Nanobody mutations against an invasion associated locus B family protein

The target is an invasion associated locus B family protein from Alphaproteobacteria: MNGRAIFVSLFLLCGAAQAYSATKDDSVLIGPWKIEASFTKEQKFDRCMMSRMVDNGVEASFARDSAGTSLTMTSERWKLDSGKAYPVAFVAGKTSWKTDVTATADTVRVALTDERFNKALRNANRLEVRGAGSTITIPLDKSAAALERLDRCYQNNRNAGETNPFEAPKP

The starting nanobody, numbered sequentially along its chain: QVQLQESGGGLVQAGGSLRLSCKASGIQFFFYSMTWYRQAPGKERELVALIDGLGTTKTVDSVKGRFTISRDNVQNTVYLEMNNLKPEDTAVYYCNARRKLLDLDYWGQGTQVTVSS

This is the structural model for those sequences.
């Protein structure tokens, strides 16, 4: 009678932060930035990403999806408290933005919701991510061009698979 | 299509040396951490050594000082130099390429290393 299949579903849900994978390797490089689209295993468009490697084995990625733009940072070397929010200050040029990043075991993610800060990313030479213990520096060389390409990636893919039988198909 | 091809395994006397290679194709190699794993008969697969795209390494204690991982980003190849080999190093050695950002994980077919006493 007590067969609630109880904790089974709880343990199966621990992968909430990263539900998508696999890209086609038709990415574009703009300087150090790799721009690419990702799709679910059902071949549905998920998001576009603008990624680079930075010091200490960190991969930093700006992603664009229907919810907006987010920043993800991950490293093989990290052991984070999964589900924890860590306070950080983002600094790009003269612009500072304080917020929290949300962690999994080796990854942090944050939605980039401050428009003044988002504009600074196009013009600054570096982004500093200042945590309680250390600072991660993401160089921003060619970020304006990469961000424009990121937006084009998203616009080109957001309606992939939609059809309109009353207009000519896209080329 | 992604392929990882290991080579360099074989039979060697205890105290000897081998160099394993793993050539990757179909990926932008710089973005991948490369790892050697091994699996002895009846045992679980275990990590041996890892090298990230920037050349930073990690090696497990049981082989530290005897095994060295390196990579060549021009040839898209990762190496495992194995020195002072012991019978307990006998295993199938597997090459792994991983990009954590996208949860991508690729495996080679493995190469047998046999160390006779």
């Amino acid at each position: 009678m007590n067969g609630r299949a109880i904790f089974v579903s709880l343990f199966l849900l621990c992968g909430a932060a990263q539900a998508y994978s696999a890209t086609k390797d038709d990415s574009v490089l703009i300087g150090p930035w790799k721009i690419e689209a990702s799709f679910t295993k059902e071949q549905k468009f998920d998001r576009c990403m603008m990624s680079r490697m930075v010091d200490n084995g960190v991969e930093a990625s700006f992603a664009r999806d229907s919810a907006g733009t987010s920043l993800t940072m991950t490293s093989e070397r990290w052991k984070l408290d999964s589900g924890k929010a860590y306070p950080v200050a983002f600094v790009a040029g003269k612009t500072s933005w304080k917020t929290d990043v949300t962690a999994t075991a080796d990854t942090v993610r944050v939605a980039l919701t401050d428009e003044r800060f988002n504009k600074a990313l196009r013009n600054a030479n570096r982004l500093e991510v200042r945590g309680a213990g250390s600072t991660i520096t993401i160089p921003l060389d060619k970020s304006a061009a990469a961000l424009e390409r990121l937006d084009r990636c998203y616009q080109n893919n957001r309606n992939a698979g939609e059809t309109n039988p009353f207009e000519a198909p896209k080329p | 299509q992604v392929q990882l091809q290991e080579s360099g395994g074989g039979l060697v006397q205890a105290g000897g040396s081998l160099r394993l290679s793993c050539k990757a194709s179909g990926i932008q190699f710089f973005f991948y951490s490369m790892t050697w794993y091994r699996q002895a008969p009846g045992k679980e697969r275990e990590l041996v050594a890892l090298i990230d795209g920037l050349g930073t390494t990690k090696t497990v204690d049981s082989v530290k000082g005897r095994f060295t991982i390196s990579r060549d980003n021009v040839q898209n190849t990762v190496y495992l130099e194995m020195n002072n080999l012991k019978p307990e190093d006998t295993a199938v050695y597997y090459c792994n390429a991983r990009r954590k950002l996208l949860d991508l994980d690729y495996w080679g077919q493995g190469t047998q290393v046999t160390v006779s006493s």

All structures and outcomes here are computed predictions, and none comes from an experiment.

Design 1. What do F31H and L101V do to the starting nanobody, the first parent? Its Phe31, in CDR1, lies against target Lys34, Ser51, Arg52, Met53 and Glu59, while Leu101, in CDR3, meets target Glu59, Ser61 and Thr72. Result: The design ranks far lower, with no reliable placement on the target. Both replacements are smaller and may leave gaps, but their effects cannot be separated.

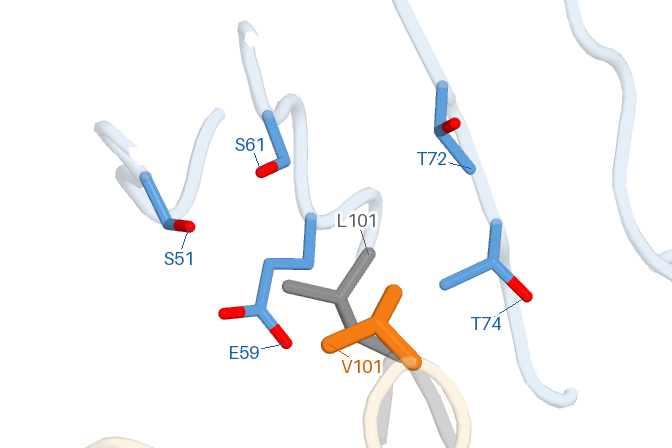
L101V near target Glu59, Ser61 and Thr72, with the old side chain gray, the new one orange and target residues blue. Each close-up shows one of several predicted models, with close polar atoms joined by dashes; the text counts only contacts that most of the models share.

Design 2. Can methionine replace both CDR1 phenylalanines, through F30M and F31M? The parent's Phe30 rests on target Met53, and Phe31 spans the patch from Lys34 to Glu59. Result: The pair is inferior by the score. Met30 only grazes target Met53, and Met31 keeps the patch except for Lys34. The binder moves, and its Gln28 loses a hydrogen bond to target Ser27. Flexible chains may cover this surface less well than flat rings.

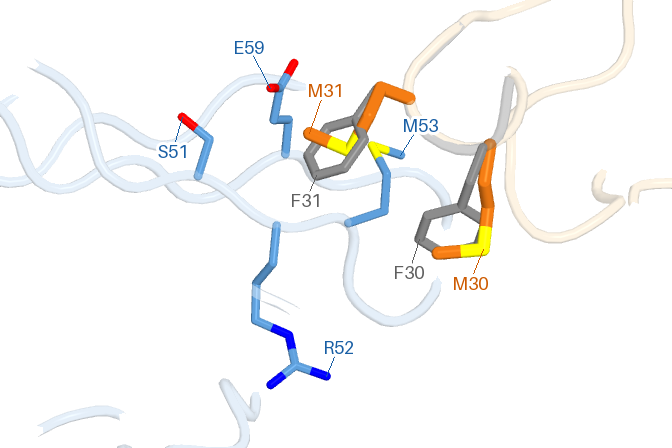
F30M and F31M beside target Ser51, Arg52, Met53 and Glu59.

Design 3. What happens with F31N alone? This puts a small polar amide in place of the ring that contacts target Lys34, Ser51, Arg52, Met53 and Glu59. Result: The mutation is predicted to impair binding greatly, and the modelled complex is uncertain. Phe31 probably serves as an anchor, since even charged residues such as lysine and arginine offer nonpolar stems for a ring to lie on.

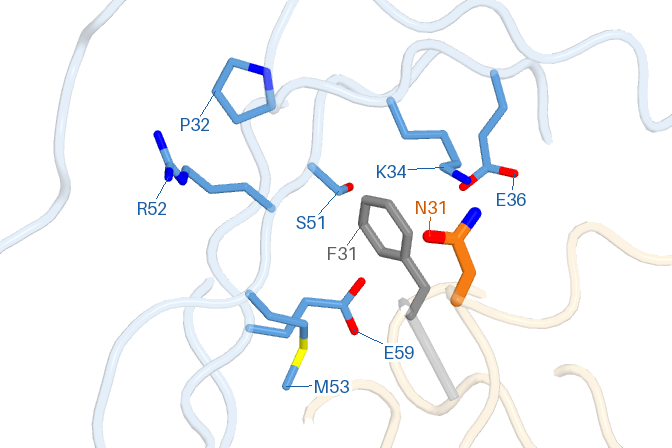
F31N with target Lys34, Ser51, Arg52, Met53 and Glu59.

Design 4. Does the branching of a side chain matter in L101I? The parent's Leu101 sits against target Glu59, Ser61 and Thr72. Result: This design ranks lower. Ile101 keeps those neighbors and adds target Met49 and Thr74, but the binder repositions and its Gln28 loses the hydrogen bond to target Ser27. Branching nearer the backbone may fit awkwardly here despite the added contacts.

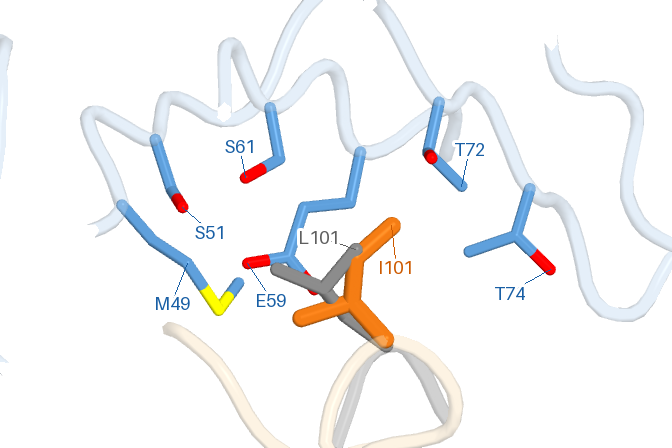
L101I among target Met49, Glu59, Ser61, Thr72 and Thr74.

Design 5. How do F30Y and L102R fare together? Binder Phe30 contacts target Met53, and Leu102, in CDR3, contacts target Met49. Result: The design is superior by the score and becomes the parent. Tyr30 and Arg102 preserve those contacts, and Arg102 adds a salt bridge to target Glu36. In the adjusted pose, binder Arg99 leans on target Lys34 and Leu101 reaches target Thr74. The new charge pair is a plausible cause, although neither mutation is tested alone.

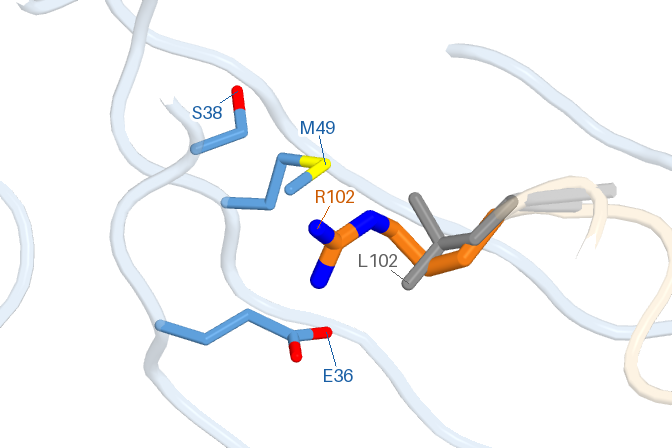
L102R beside target Glu36, Ser38 and Met49.

Design 6. What does proline do in CDR1, with S33P? The parent's Ser33 makes only faint contact with target Glu76. Result: It ranks much lower. Pro33 also just brushes Glu76. Binder Phe31 gains target Leu29 but loses Met53 and Glu59, and Arg99 leaves target Lys34, while Lys100 gains a salt bridge to target Glu76. Proline restricts the backbone and lacks an amide hydrogen, so it may disturb the neighboring anchor.

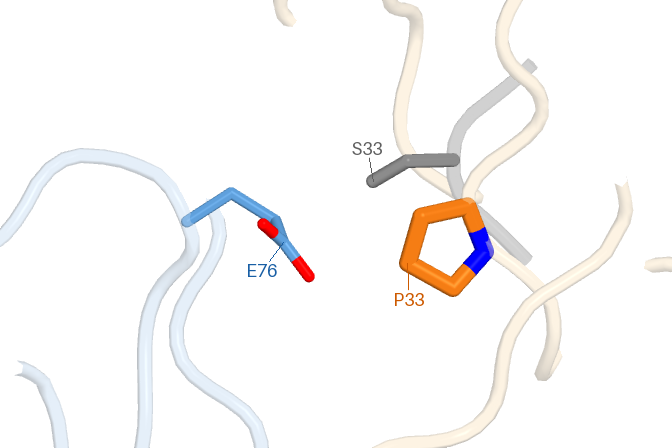
S33P next to target Glu76.

Design 7. What follows from Y30L with F31S? Binder Tyr30 lies on target Met53, and Phe31 covers the patch around Ser51 and Arg52. Result: The design is far inferior by the score, and no trustworthy pose emerges. Losing the Phe31 ring could be enough to explain this, as Design 3 suggests, so little can be said about Leu30.

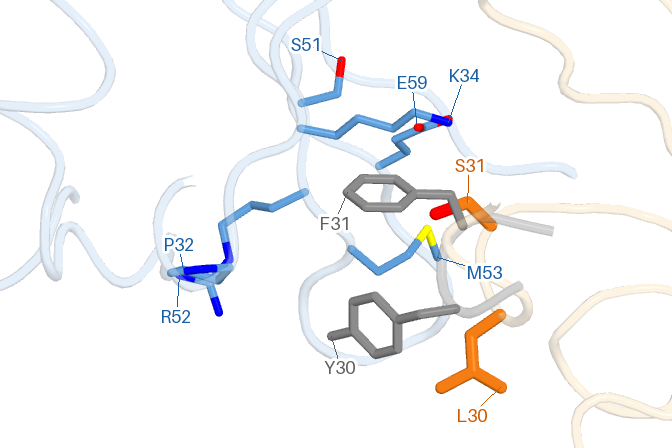
Y30L and F31S near target Lys34, Ser51, Arg52, Met53 and Glu59.

Design 8. Can histidine stand in for lysine in K100H? Lys100, in CDR3, touches target Glu76 and forms a salt bridge with target Asp106. Result: The mutation is predicted to impair binding severely. His100 contacts target Thr74, Glu76 and Asp106, but the salt bridge gives way to a hydrogen bond. The binder shifts, separating its Leu54 from target Val54 and its Arg99 from target Lys34. A shorter, mostly neutral side chain probably suits this acidic spot poorly.

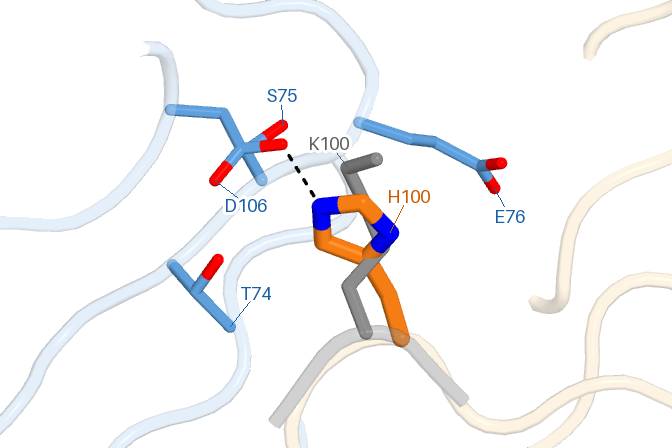
K100H with target Thr74, Glu76 and Asp106.

Design 9. How does CDR1 respond to Y30R and S33G? The parent's Tyr30 rests on target Met53, and Ser33 lightly touches target Glu76. Result: The design ranks far below the parent and cannot be placed with confidence. Arginine removes an aromatic surface and glycine may loosen the loop, but either or both could be responsible.

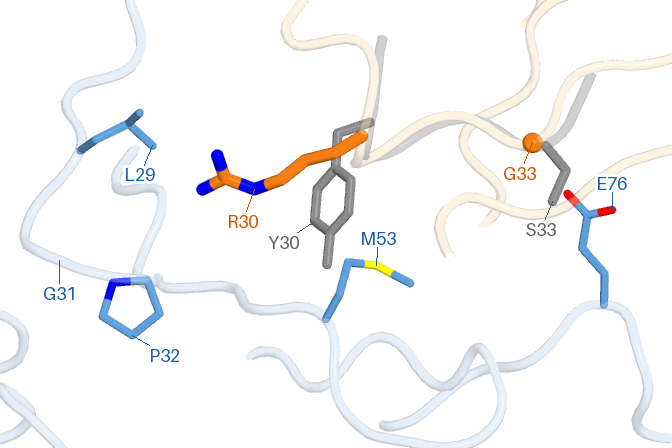
Y30R and S33G near target Leu29, Met53 and Glu76.

Design 10. What comes of G53S and L54G in CDR2? Binder Gly53 has no consistent target contact, while Leu54 lies against target Val54 and Asp55. Result: The pair ranks higher, giving a new parent. Ser53 grazes target Met53 and Gly57, and Gly54 grazes Gly57. The binder settles differently, and its Thr56 gains a hydrogen bond to target Arg77. Such light contacts explain little, though moving the glycine may let the loop take a more suitable shape.

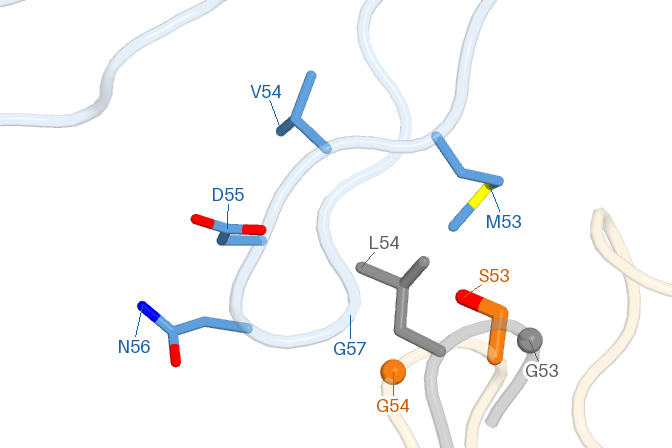
G53S and L54G beside target Met53, Val54, Asp55 and Gly57.

Design 11. What is the effect of Q28R with L101P? The parent's Gln28, in CDR1, touches target Leu29, and Leu101 contacts target Glu59, Ser61, Thr72 and Thr74. Result: This design is greatly inferior by the score, with no dependable pose. Proline could distort CDR3 while removing leucine's reach, but Arg28 may also contribute.

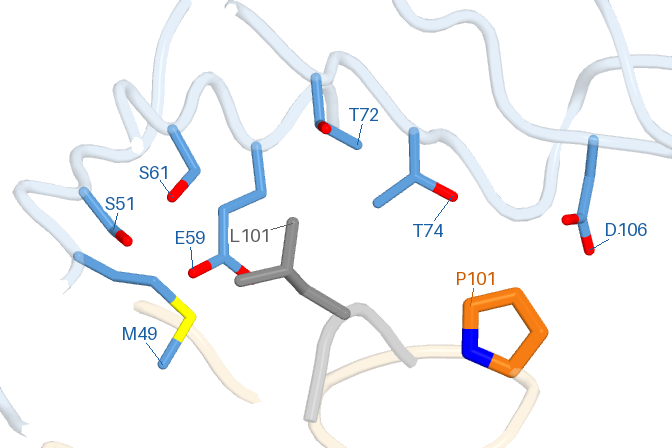
L101P near target Glu59, Ser61, Thr72 and Thr74.

Design 12. What changes with T56M? Thr56, in CDR2, lies against target Arg77 and hydrogen bonds to it. Result: The mutation is predicted to improve binding greatly, and this design becomes the parent. Met56 gives up the hydrogen bond but stays against Arg77. Binder Lys58 gains a hydrogen bond to the backbone of target Glu76, and Lys100 gains a salt bridge to its side chain. Methionine may fit along the arginine better, helping nearby residues engage Glu76.

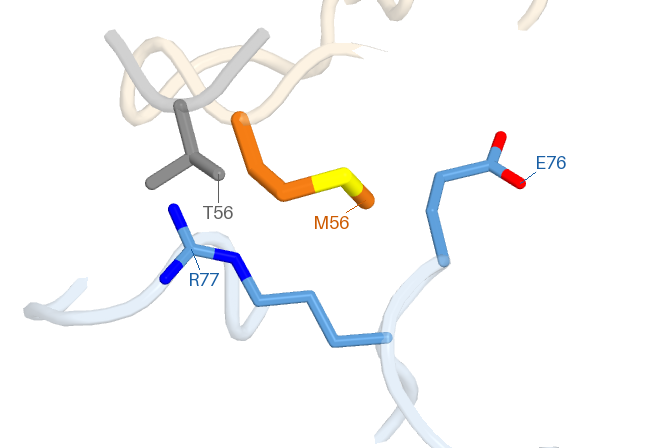
T56M beside target Glu76 and Arg77.

Design 13. How do S33D and R102K compare with the parent? Binder Ser33 now hydrogen bonds to target Glu76, while Arg102 touches target Met49 and pairs with Glu36. Result: The design ranks lower. Asp33 puts a negative charge close to Glu76. Lys102 retains the salt bridge and Met49 contact, adding target Ser38 and a hydrogen bond to the Ala37 backbone. Among other changes, binder Asp52 leaves target Glu76 and Leu101 leaves target Ser61. Repulsion at Asp33 is a likely cause, though it is not isolated.

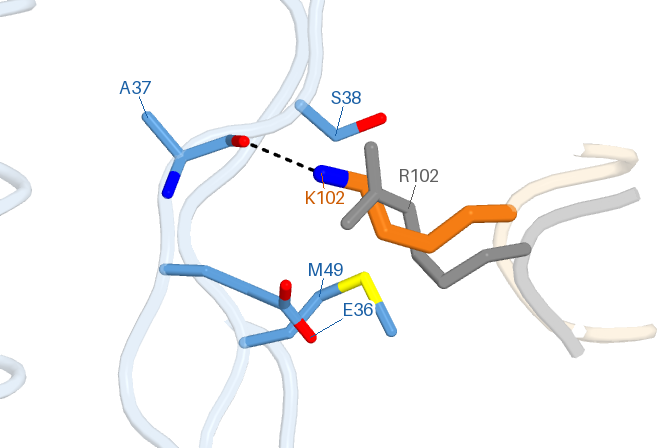
R102K with target Glu36, Ala37, Ser38 and Met49.

Design 14. What does an aromatic ring do in CDR2, with D52Y? The parent's Asp52 touches target Glu76 and forms a salt bridge with target Arg77. Result: It is far inferior by the score. Tyr52 contacts Glu76, but the salt bridge is gone. The binder moves and makes new contacts elsewhere, while its Ser33 and Lys58 lose their hydrogen bonds to Glu76. The missing charge, the added bulk or both may be to blame.

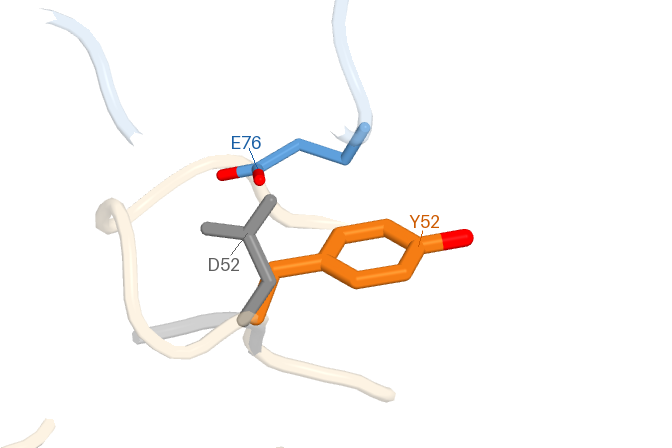
D52Y next to target Glu76.

Design 15. What about the smaller replacement D52L? It changes the same aspartate, which touches target Glu76 and pairs with Arg77. Result: The design ranks far lower. Leu52 still meets Glu76, but binder Lys58 loses its hydrogen bond and Lys100 its salt bridge to that residue. Since tyrosine and leucine both forfeit the pairing with Arg77, the negative charge probably helps organize this region.

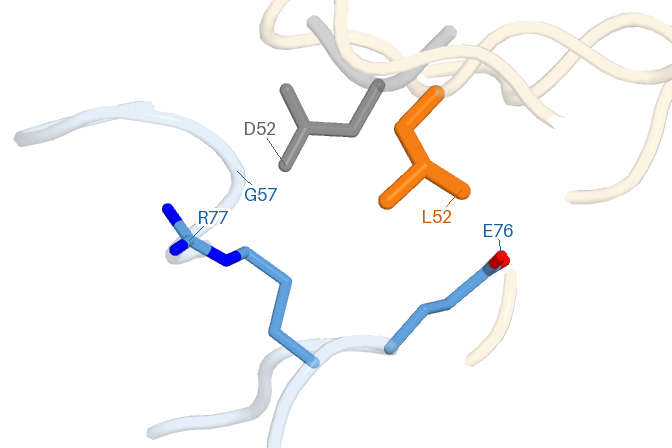
D52L near target Gly57, Glu76 and Arg77.

Design 16. Where do Y30G and R102Y lead? In this parent, Tyr30 only skims target Met53, while Arg102 contacts target Met49 and forms a salt bridge with Glu36. Result: Together they are predicted to impair binding substantially. Gly30 remains marginally in contact, and Tyr102 keeps Met49 but loses Glu36. The binder changes position, and its Arg99 leaves target Lys34. The lost salt bridge is a reasonable explanation, although glycine may also loosen CDR1.

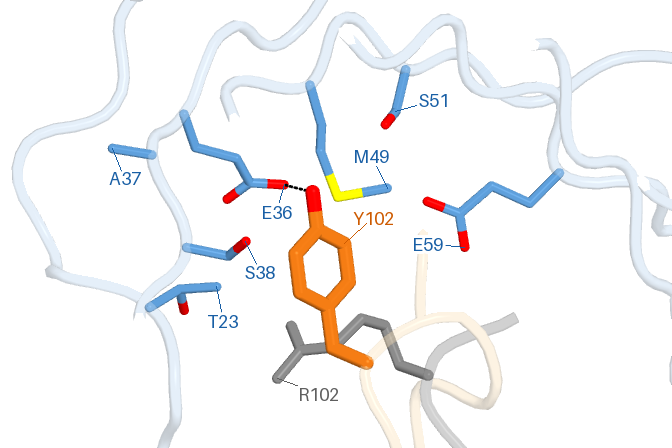
R102Y near target Glu36, Ser38 and Met49.

Design 17. What happens when R99A shortens a CDR3 side chain? Arg99 forms salt bridges with target Glu36 and Glu59, while lying against the similarly charged Lys34. Result: The design ranks much lower. Ala99 has no stable contact with the target. The binder shifts, its Leu101 leaves target Ser61, and its Arg102 comes close to target Lys34. Attraction to the glutamates apparently outweighs any repulsion between Arg99 and the lysine.

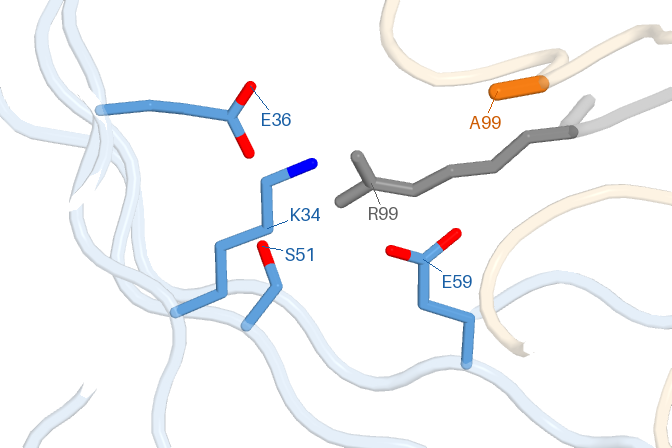
R99A with target Lys34, Glu36, Ser51 and Glu59.

The best overall is Design 12, which carries F30Y, G53S, L54G, T56M and L102R. It ranks far higher than the starting nanobody, and its interface is predicted with confidence.

Its sequence is: QVQLQESGGGLVQAGGSLRLSCKASGIQFYFYSMTWYRQAPGKERELVALIDSGGMTKTVDSVKGRFTISRDNVQNTVYLEMNNLKPEDTAVYYCNARRKLRDLDYWGQGTQVTVSS

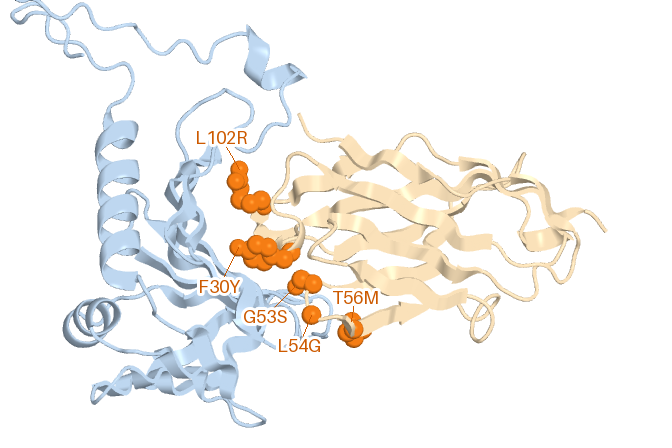
The whole final complex, with the target pale blue, the binder pale orange and side chains that differ from the start as orange spheres.

What does this target want from a binder? On the target's strands, the predictions favor phenylalanine at binder position 31, over Lys34, Ser51, Arg52, Met53 and Glu59, and leucine at 101, against Glu59, Ser61, Thr72 and Thr74. They favor long, positive side chains in CDR3: Arg99 for target Glu36 and Glu59, Lys100 for target Glu76 and Asp106, and probably Arg102 for target Glu36 and Met49.

At the target's Glu76 and Arg77 loop, they favor binder Asp52 and Met56 against the arginine, with Ser33 and Lys58 donating hydrogen bonds to the glutamate. Binder Tyr30, Ser53 and Gly54 have support only as parts of paired mutations.

The predictions argue against replacing the Phe31 ring with a small polar group, swapping Leu101 for isoleucine, removing the charge at binder positions 52, 99 or 100, and putting proline, or probably an acid, at 33.